# A nanobody against a Pantoea cupin protein

An arginine, accompanied by a pair of tryptophans and a histidine, marks the binding site on this cupin domain-containing protein from Pantoea. A methionine-bearing loop and acidic side chains lie nearby.

Target sequence: MKPVLFTAQQQQDLSPWEPIASPLSEPCSMHRAAETEIAQYPGTSMGIWDCTPGIWRRGLMQREYCYFLSGHCFFTPDGGETLEIKAGDSIFFPQQTHGTWDVRETVRKAFFIMGDQPV

Starting nanobody: QVQLVQSGGGLVQAGGSLRLSCAASVRTFSIYWLGWYRQAPGKQRELVADILSETIPGYADSGKGRFTISRDNAKNTVYLQMNRLKPEDTAVYYCHAEFSNKFGDGAWGQGTQVTVSS

Computed backbone of the complex, before any changes:
């Protein structure tokens, strides 16, 4: 298997803006992404993701690492303490994390979704 | 490809109860993030309740204290118990299932009309 390069040019090939499916506020947050899958590791991908302000529910079925390039938001895990996230911060989500996003300023994050594949 | 089939809607008087059901055609139901949404005429679709397989259910303010989401992994079914229904609960209700962290991988049920009369 060779390294997979995700170039800056590829990161600019963002999908159309789409509404978040699980909004708790109006106007609904909009999101978009540029993503590449790592075919040798099923369910594994990396990319760039943008999200506009809004409050919304999120279930994360997979482990995910995120580095925030810009913006300002909060994530509150169910039953847990609110985490403030600013540009330059990283966050790791264990699998089956359930919680609420509160996006205050449009965010851009680099993400790495880790496939949970059996042998 | 996941298919979600809903049942249990209908017409009910204010103060009444309904239970909505959503059955999934999958083998590993327990790993899915499940939710109930509703859309009233002229309004944006909104989250009502959600549940992830090993976490506490979440509720939007509109139904908190009156609505209960639950799942039966043996029957591949998610439920919404709606009590003390109000006319403002009138909407088409949809179930939804997410299978991965990738946005857009989810599936929607066909929708079920709930009508609450005064």
């Amino acid at each position: 298997m060779k390294p997979v390069l995700f170039t800056a040019q590829q990161q600019q090939d963002l999908s159309p803006w789409e509404p978040i499916a699980s909004p708790l506020s109006e106007p609904c947050s909009m999101h978009r992404a540029a993503e590449t899958e790592i075919a040798q590791y099923p369910g594994t991908s990396m990319g760039i993701w943008d999200c506009t302000p809004g409050i919304w529910r999120r279930g994360l079925m997979q482990r995910e690492y995120c580095y925030f390039l810009s913006g300002h938001c909060f994530f509150t895990p169910d039953g847990g303490e609110t985490l403030e996230i600013k540009a330059g911060d990283s966050i790791f989500f264990p699998q089956q994390t359930h919680g609420t996003w509160d996006v205050r300023e449009t965010v851009r994050k680099a993400f790495f979704i880790m496939g949970d594949q059996p042998v | 490809q996941v298919q979600l089939v809903q049942s249990g809607g209908g017409l009910v008087q204010a103060g009444g109860s309904l239970r909505l059901s959503c059955a999934a055609s999958v083998r590993t139901f327990s790993i899915y993030w499940l939710g109930w949404y509703r859309q009233a005429p002229g309004k944006q679709r909104e989250l009502v309740a959600d549940i992830l397989s090993e976490t506490i259910p979440g509720y939007a303010d509109s139904g908190k204290g009156r609505f209960t989401i639950s799942r039966d992994n043996a029957k591949n079914t998610v439920y919404l118990q709606m009590n003390r229904l109000k006319p403002e609960d009138t909407a088409v209700y949809y179930c939804h299932a997410e299978f991965s962290n990738k946005f857009g991988d989810g599936a929607w049920g066909q929708g079920t009309q709930v009508t609450v009369s005064s």

All structures and binding changes here are computed, not measured in the lab. Numbering runs sequentially along each chain rather than following an antibody scheme. Each variant is made from, and compared with, the working design, meaning the best so far.

## S53T

What happens when the nanobody's CDR2 serine gains a methyl group in S53T? The replacement is predicted to improve binding. S53 hydrogen-bonds to target Q96, whereas T53 only grazes it, so the contacts do not explain the gain. T53 enters the working design.

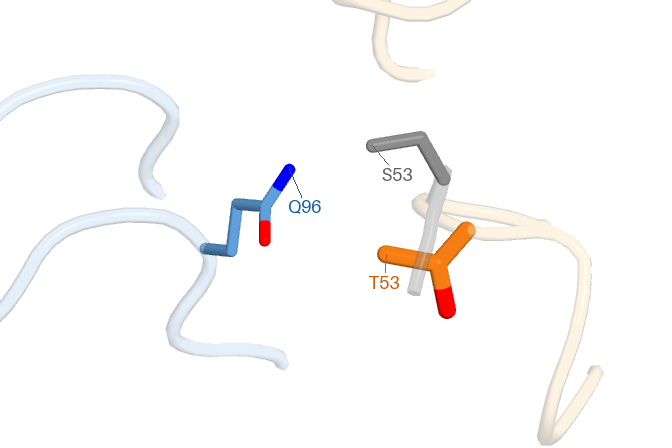
S53T beside target Q96, with the old side chain gray, the new one orange and the target's residues blue. Only one of the repeated predictions is pictured each time, with dashes for its possible hydrogen bonds; the text follows the consensus of the predictions, so the two can differ.

## W33F

How does a smaller aromatic ring, W33F, fare in CDR1? Predicted binding is reduced. W33 lies against target S22, R57, R58, G59 and M61; F33 gives up S22 and M61 and reaches H98. The pose shifts, and nanobody N101 loses hydrogen bonds to the backbone of target R58 and M61, which may account for the decline. W33 stays.

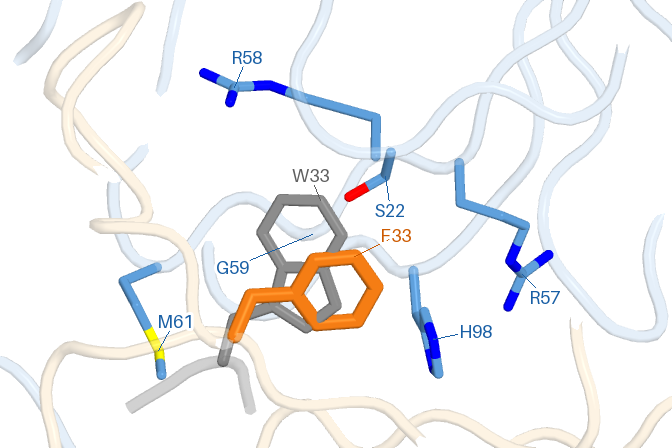
W33F with target S22, R57, R58, G59, M61 and H98.

## N101L

What does N101L, an amide-to-hydrocarbon swap in CDR3, do? It is predicted to weaken binding greatly. N101 forms hydrogen bonds with target R58, M61, Q62 and E64. L101 abandons these and settles against target W49, W56 and R58, which nanobody F103 loses. The leucine appears to displace the phenylalanine from an aromatic pocket, and it is not kept.

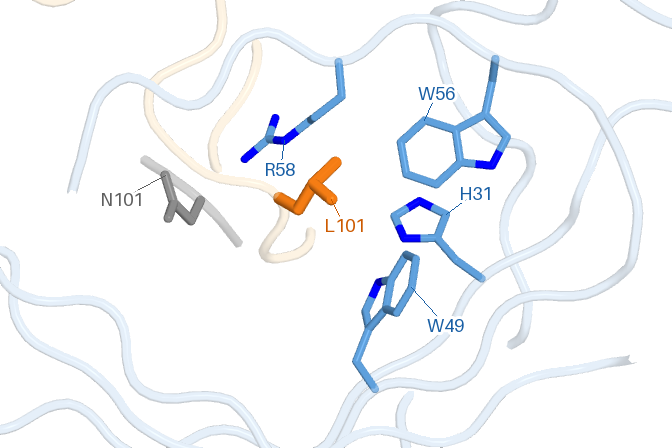
N101L near target H31, W49, W56 and R58, with the old binder laid onto the new pose.

## I31L, N101L and F103L

What about leucines throughout, with I31L in CDR1 and N101L and F103L in CDR3? The predicted effect is strongly negative. Position 31 loses a faint contact with target M61, and L101 rests against M61 and Q62 without the asparagine's hydrogen bonds. L103 retains target W49 and R58 but misses I20, H31 and W56. Poorer filling of the pocket may contribute, though the effects cannot be separated. The set is dropped.

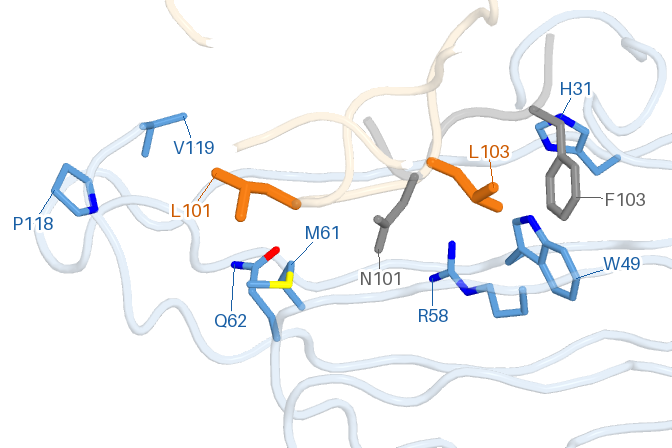
N101L and F103L near target H31, W49, R58, M61 and Q62, with the old binder laid onto the new pose.

## L52Y, F99H and N101V

How does L52Y in CDR2 combine with F99H and N101V in CDR3? Together they are predicted to impair binding severely. Beforehand, L52 touches target Q96 and H98, F99 brushes M61, and N101 supplies its hydrogen bonds. The variant cannot be placed reliably on the target, so its contacts are unknown and no single replacement can be blamed. None is retained.

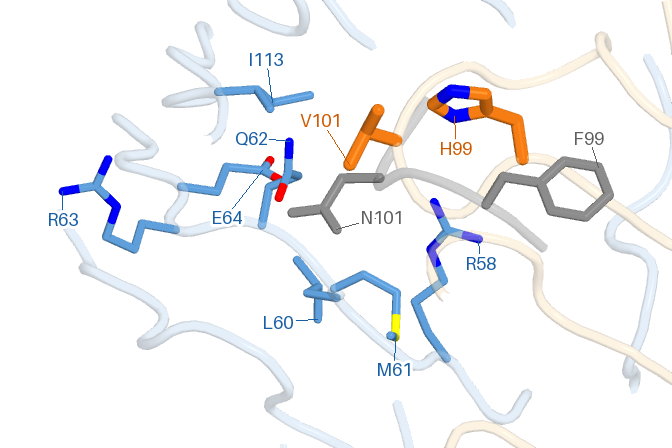
N101V and F99H with target R58, M61, Q62 and E64.

## N101L, K102M and F103T

What follows from rewriting the CDR3 tip with N101L, K102M and F103T? Predicted binding falls sharply. The pose shifts: L101 takes the phenylalanine's place against target H31, W49, W56 and R58, while T103 moves to E35. M102 meets target A33, W49 and F111, but the lysine's salt bridge to E37 is gone. The new packing apparently cannot repay the lost ring and polar bonds, and the working design stands.

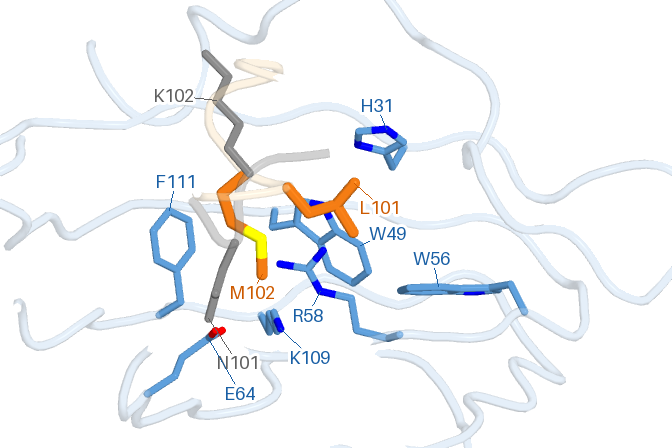
N101L and K102M near target H31, W49, W56, R58 and F111, with the old binder laid onto the new pose.

## D50E

What does lengthening a CDR2 acid by one carbon, D50E, do? It is predicted to diminish binding greatly. D50 nestles against target R57, forms a salt bridge with it and hydrogen-bonds to H98. E50 keeps only the salt bridge. Charge alone seems insufficient here, with the shorter side chain better placed to serve both partners. D50 remains.

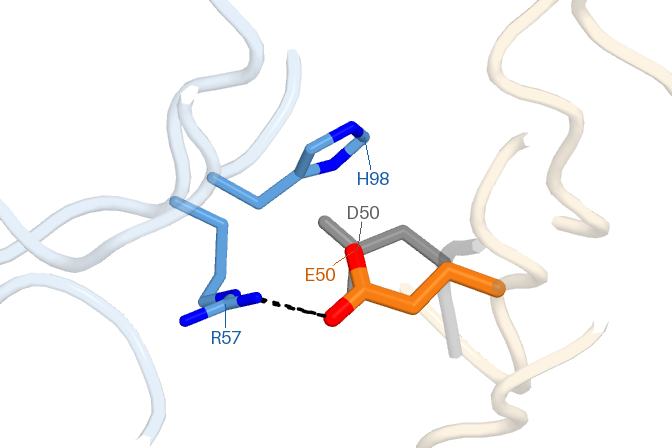
D50E with target R57 and H98.

## W33F, P57T and N101L

What results from changing every CDR at once, with W33F, P57T and N101L? The combination is predicted to strengthen binding, and it becomes the working design. F33 again trades target S22 and M61 for H98. T57 lightly touches target D78 and H98, where proline had no steady contact. L101 now lies against target M61 and Q62, with a backbone hydrogen bond to Q62, leaving the pocket to nanobody F103.

W33F and N101L are each unfavorable alone, so context matters. Perhaps the smaller ring lets leucine settle beside target M61, although P57T may also contribute.

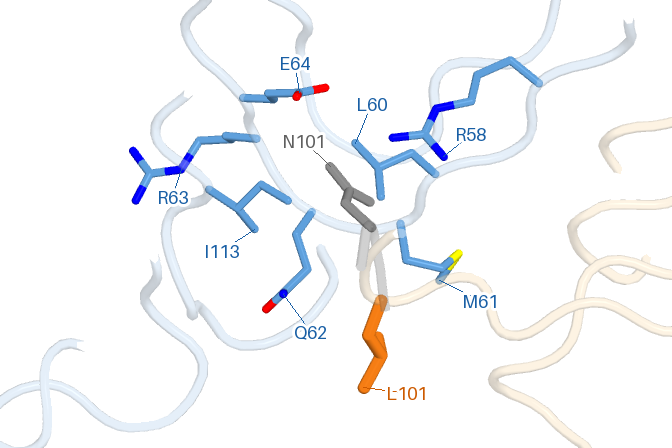
N101L with target R58, L60, M61, Q62 and E64.

## L101N

What does restoring asparagine with L101N do in this setting? Predicted binding is greatly reduced. N101 regains hydrogen bonds to target R58, M61 and E64, but gives up the leucine's packing against M61, and nanobody E98 loses contact with target A21 and S22. More hydrogen bonds evidently need not mean a better interface. L101 stays, and its value appears to depend on the accompanying replacements.

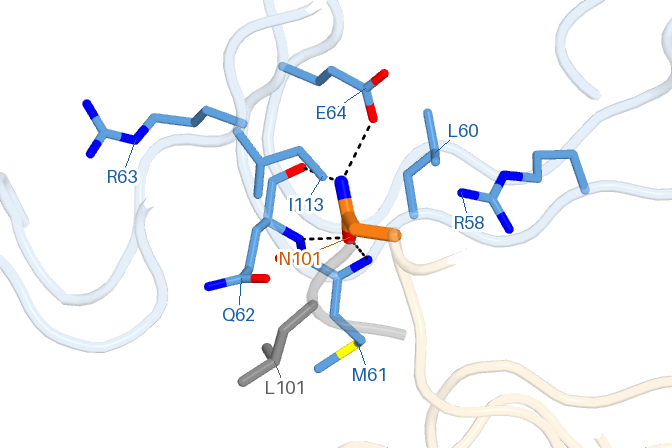
L101N near target R58, M61, Q62 and E64, with the old binder laid onto the new pose.

## T57A

What comes of trimming the CDR2 threonine with T57A? Predicted binding is essentially unchanged. T57 skims target D78 and H98, and A57 skims only H98. The hydroxyl therefore seems dispensable, though the effect of removing the original proline remains unresolved. The working design keeps T57.

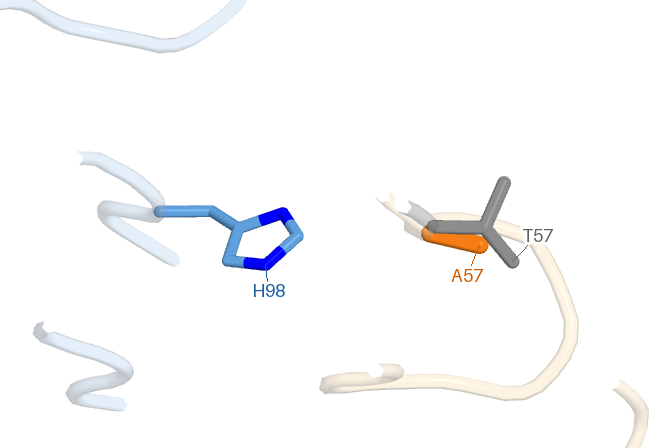
T57A beside target H98.

## L101F

How does a larger hydrophobic group, L101F, fare in CDR3? It is predicted to weaken binding. F101 still touches target M61 and Q62, but the backbone hydrogen bond to Q62 disappears. The ring may hold the loop in a less suitable position than leucine does. L101 is retained.

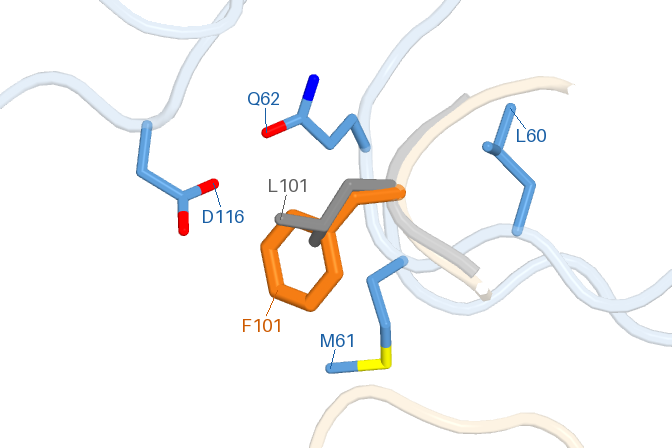
L101F with target L60, M61 and Q62.

## F33V, L52I and L101I

What if F33V, L52I and L101I put a beta-branched residue in each CDR? A large loss of binding is predicted. The original side chains cover target R57 to G59, M61, Q62, Q96 and H98. No dependable arrangement emerges for the variant, so the idea that their replacements have unsuitable shapes is only a guess. All are discarded.

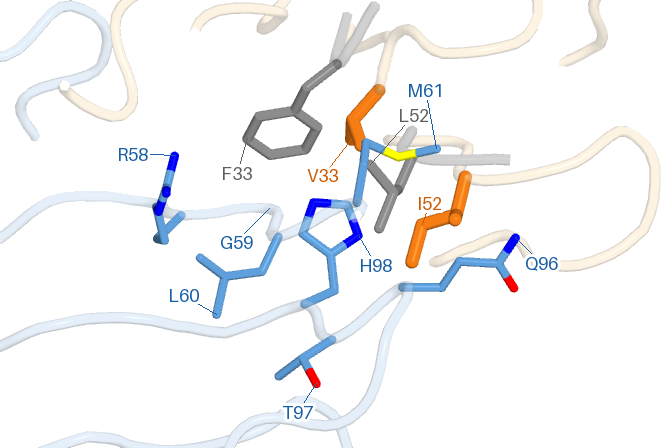
L52I and F33V with target R58, G59, M61, Q96 and H98.

## F33R, G58S and L101N

How do the more polar F33R, G58S and L101N act together across the CDRs? They are predicted to impair binding heavily. The pose is too uncertain to give new contacts. Arginine could be repelled by target R57 and R58, where F33 sits, and serine adds bulk where the glycine grazes target R57, D78 and H98. However, L101N is very costly by itself, so neither idea is established. The working design is unchanged.

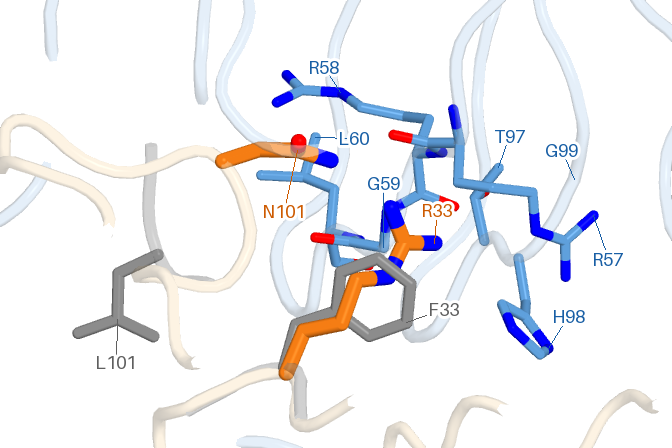
F33R and L101N near target R57, R58, G59 and H98, with the variant laid onto the earlier design's pose.

## G106A

What does adding a methyl group late in CDR3, G106A, do? It is predicted to boost binding. Glycine and alanine both just brush target A21, and nanobody Q44 loses a hydrogen bond to target E26, so the contacts offer no explanation. Alanine may steady the loop by limiting backbone flexibility. A106 joins the working design.

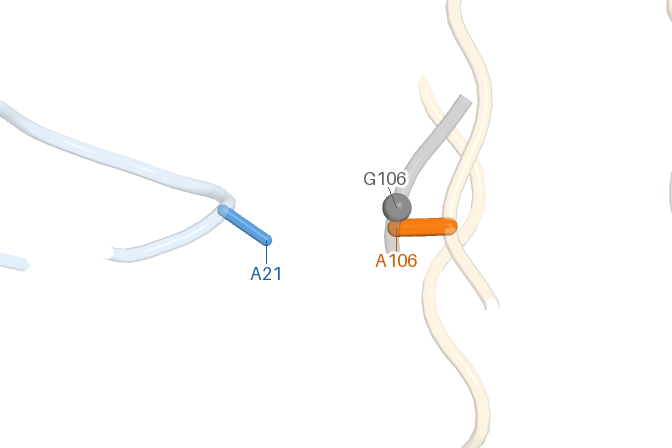
G106A beside target A21.

## S100D

How does a negative charge in CDR3, from S100D, affect the complex? The predicted effect is strongly negative. S100 makes a backbone-to-backbone hydrogen bond with target M61. In the variant that bond is gone, the pose shifts and D100 lies near the like-charged target E35. Nanobody H96 also loses target A21 and S22. An acid seems ill suited to this acidic neighborhood, and S100 stays.

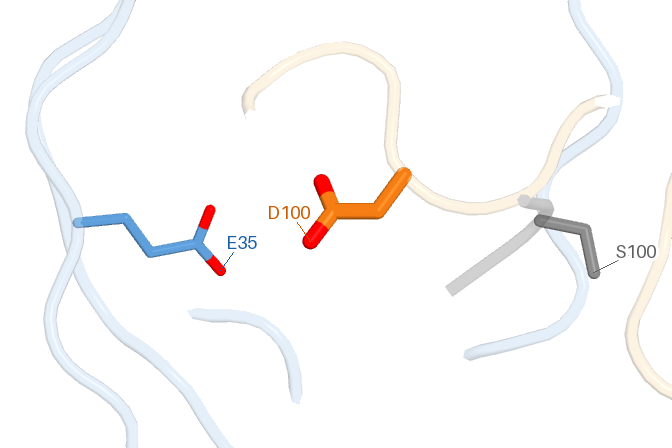
S100D near target E35, with the old binder laid onto the new pose.

## F103W

What happens when F103W enlarges the CDR3 ring in the pocket? Predicted binding is reduced. W103 keeps the contacts with target H31, W49, W56 and R58 and adds I20, but neighboring K102 loses its salt bridge to target E35. The extra bulk may nudge the loop out of position. F103 is kept.

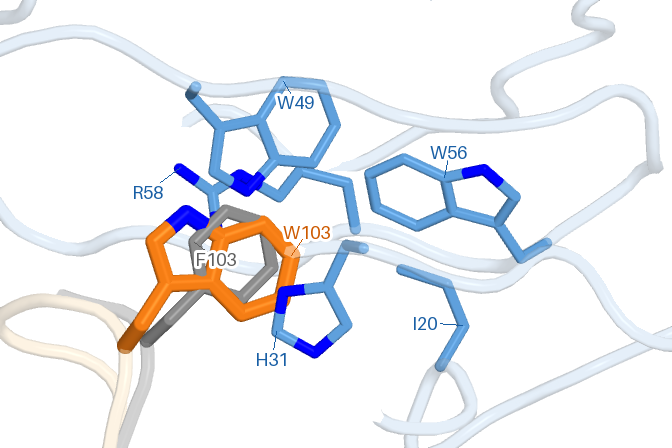
F103W with target I20, H31, W49, W56 and R58.

## F103P

What does proline do at the same position, in F103P? It is predicted to diminish binding drastically. The contacts with target H31, W49, W56 and R58 vanish, leaving only a light touch on I113. Proline probably lacks the reach to fill the pocket, and it also constrains the backbone. The variant is set aside.

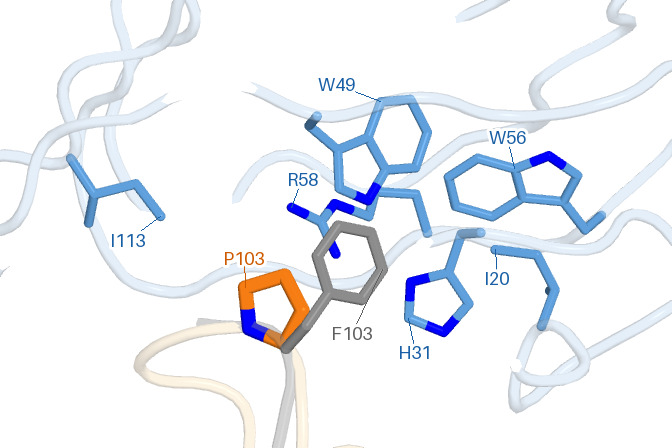
F103P with target H31, W49, W56, R58 and I113.

## D50T, T53Y and F103Q

How do D50T and T53Y in CDR2 combine with F103Q in CDR3? Predicted binding drops steeply. They remove the acid paired with target R57 and the ring in the pocket, and enlarge the residue beside target M61 and Q96. With no trustworthy pose, these remain plausible causes only. None is carried forward.

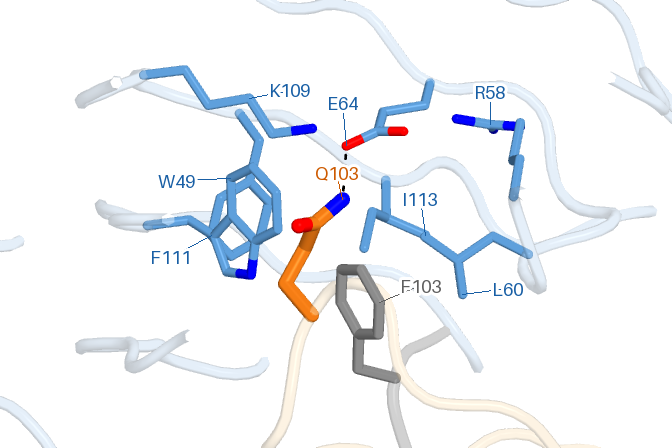
F103Q with target W49, R58, F111 and I113.

## The resulting nanobody

The best design carries W33F, S53T, P57T, N101L and G106A. It is predicted to bind far better than the starting nanobody, and its interface is modelled with confidence.

Final sequence: QVQLVQSGGGLVQAGGSLRLSCAASVRTFSIYFLGWYRQAPGKQRELVADILTETITGYADSGKGRFTISRDNAKNTVYLQMNRLKPEDTAVYYCHAEFSLKFGDAAWGQGTQVTVSS

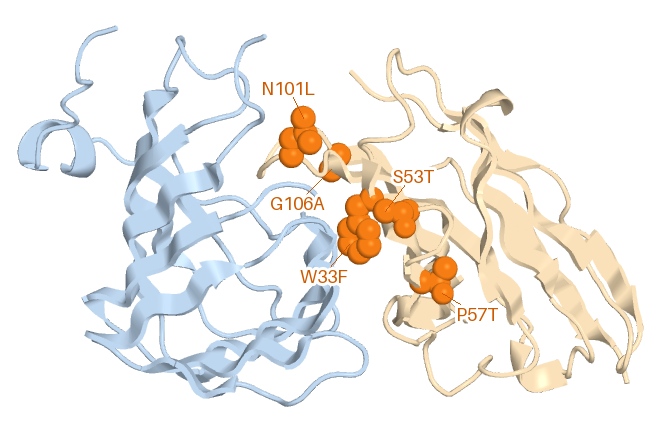
The whole final complex, with the target pale blue, the binder pale orange and side chains that differ from the start as orange spheres.

## What this target wants from a binder

The predictions favor phenylalanine at nanobody position 103, in the pocket formed by target H31, W49, W56 and R58. They also favor aspartate at 50, short enough to engage both target R57 and H98. Lysine at 102 pairs with target E35 and E37, although it is never replaced alone.

Along target R57 to Q62, the preferred arrangement combines phenylalanine at nanobody position 33 with leucine at 101, a pairing tested only after removal of the proline at 57. Serine at 100 bonds to target M61 through its backbone, while L52 and T53 cover target M61 and Q96. Alanine is favored over glycine at 106, and position 57 accepts threonine or alanine.

The predictions argue against a longer acid at 50, a negative charge at 100, phenylalanine at 101, and tryptophan or proline at 103. They also warn against judging positions 33 and 101 separately, since the residue preferred at 101 changes with its surroundings.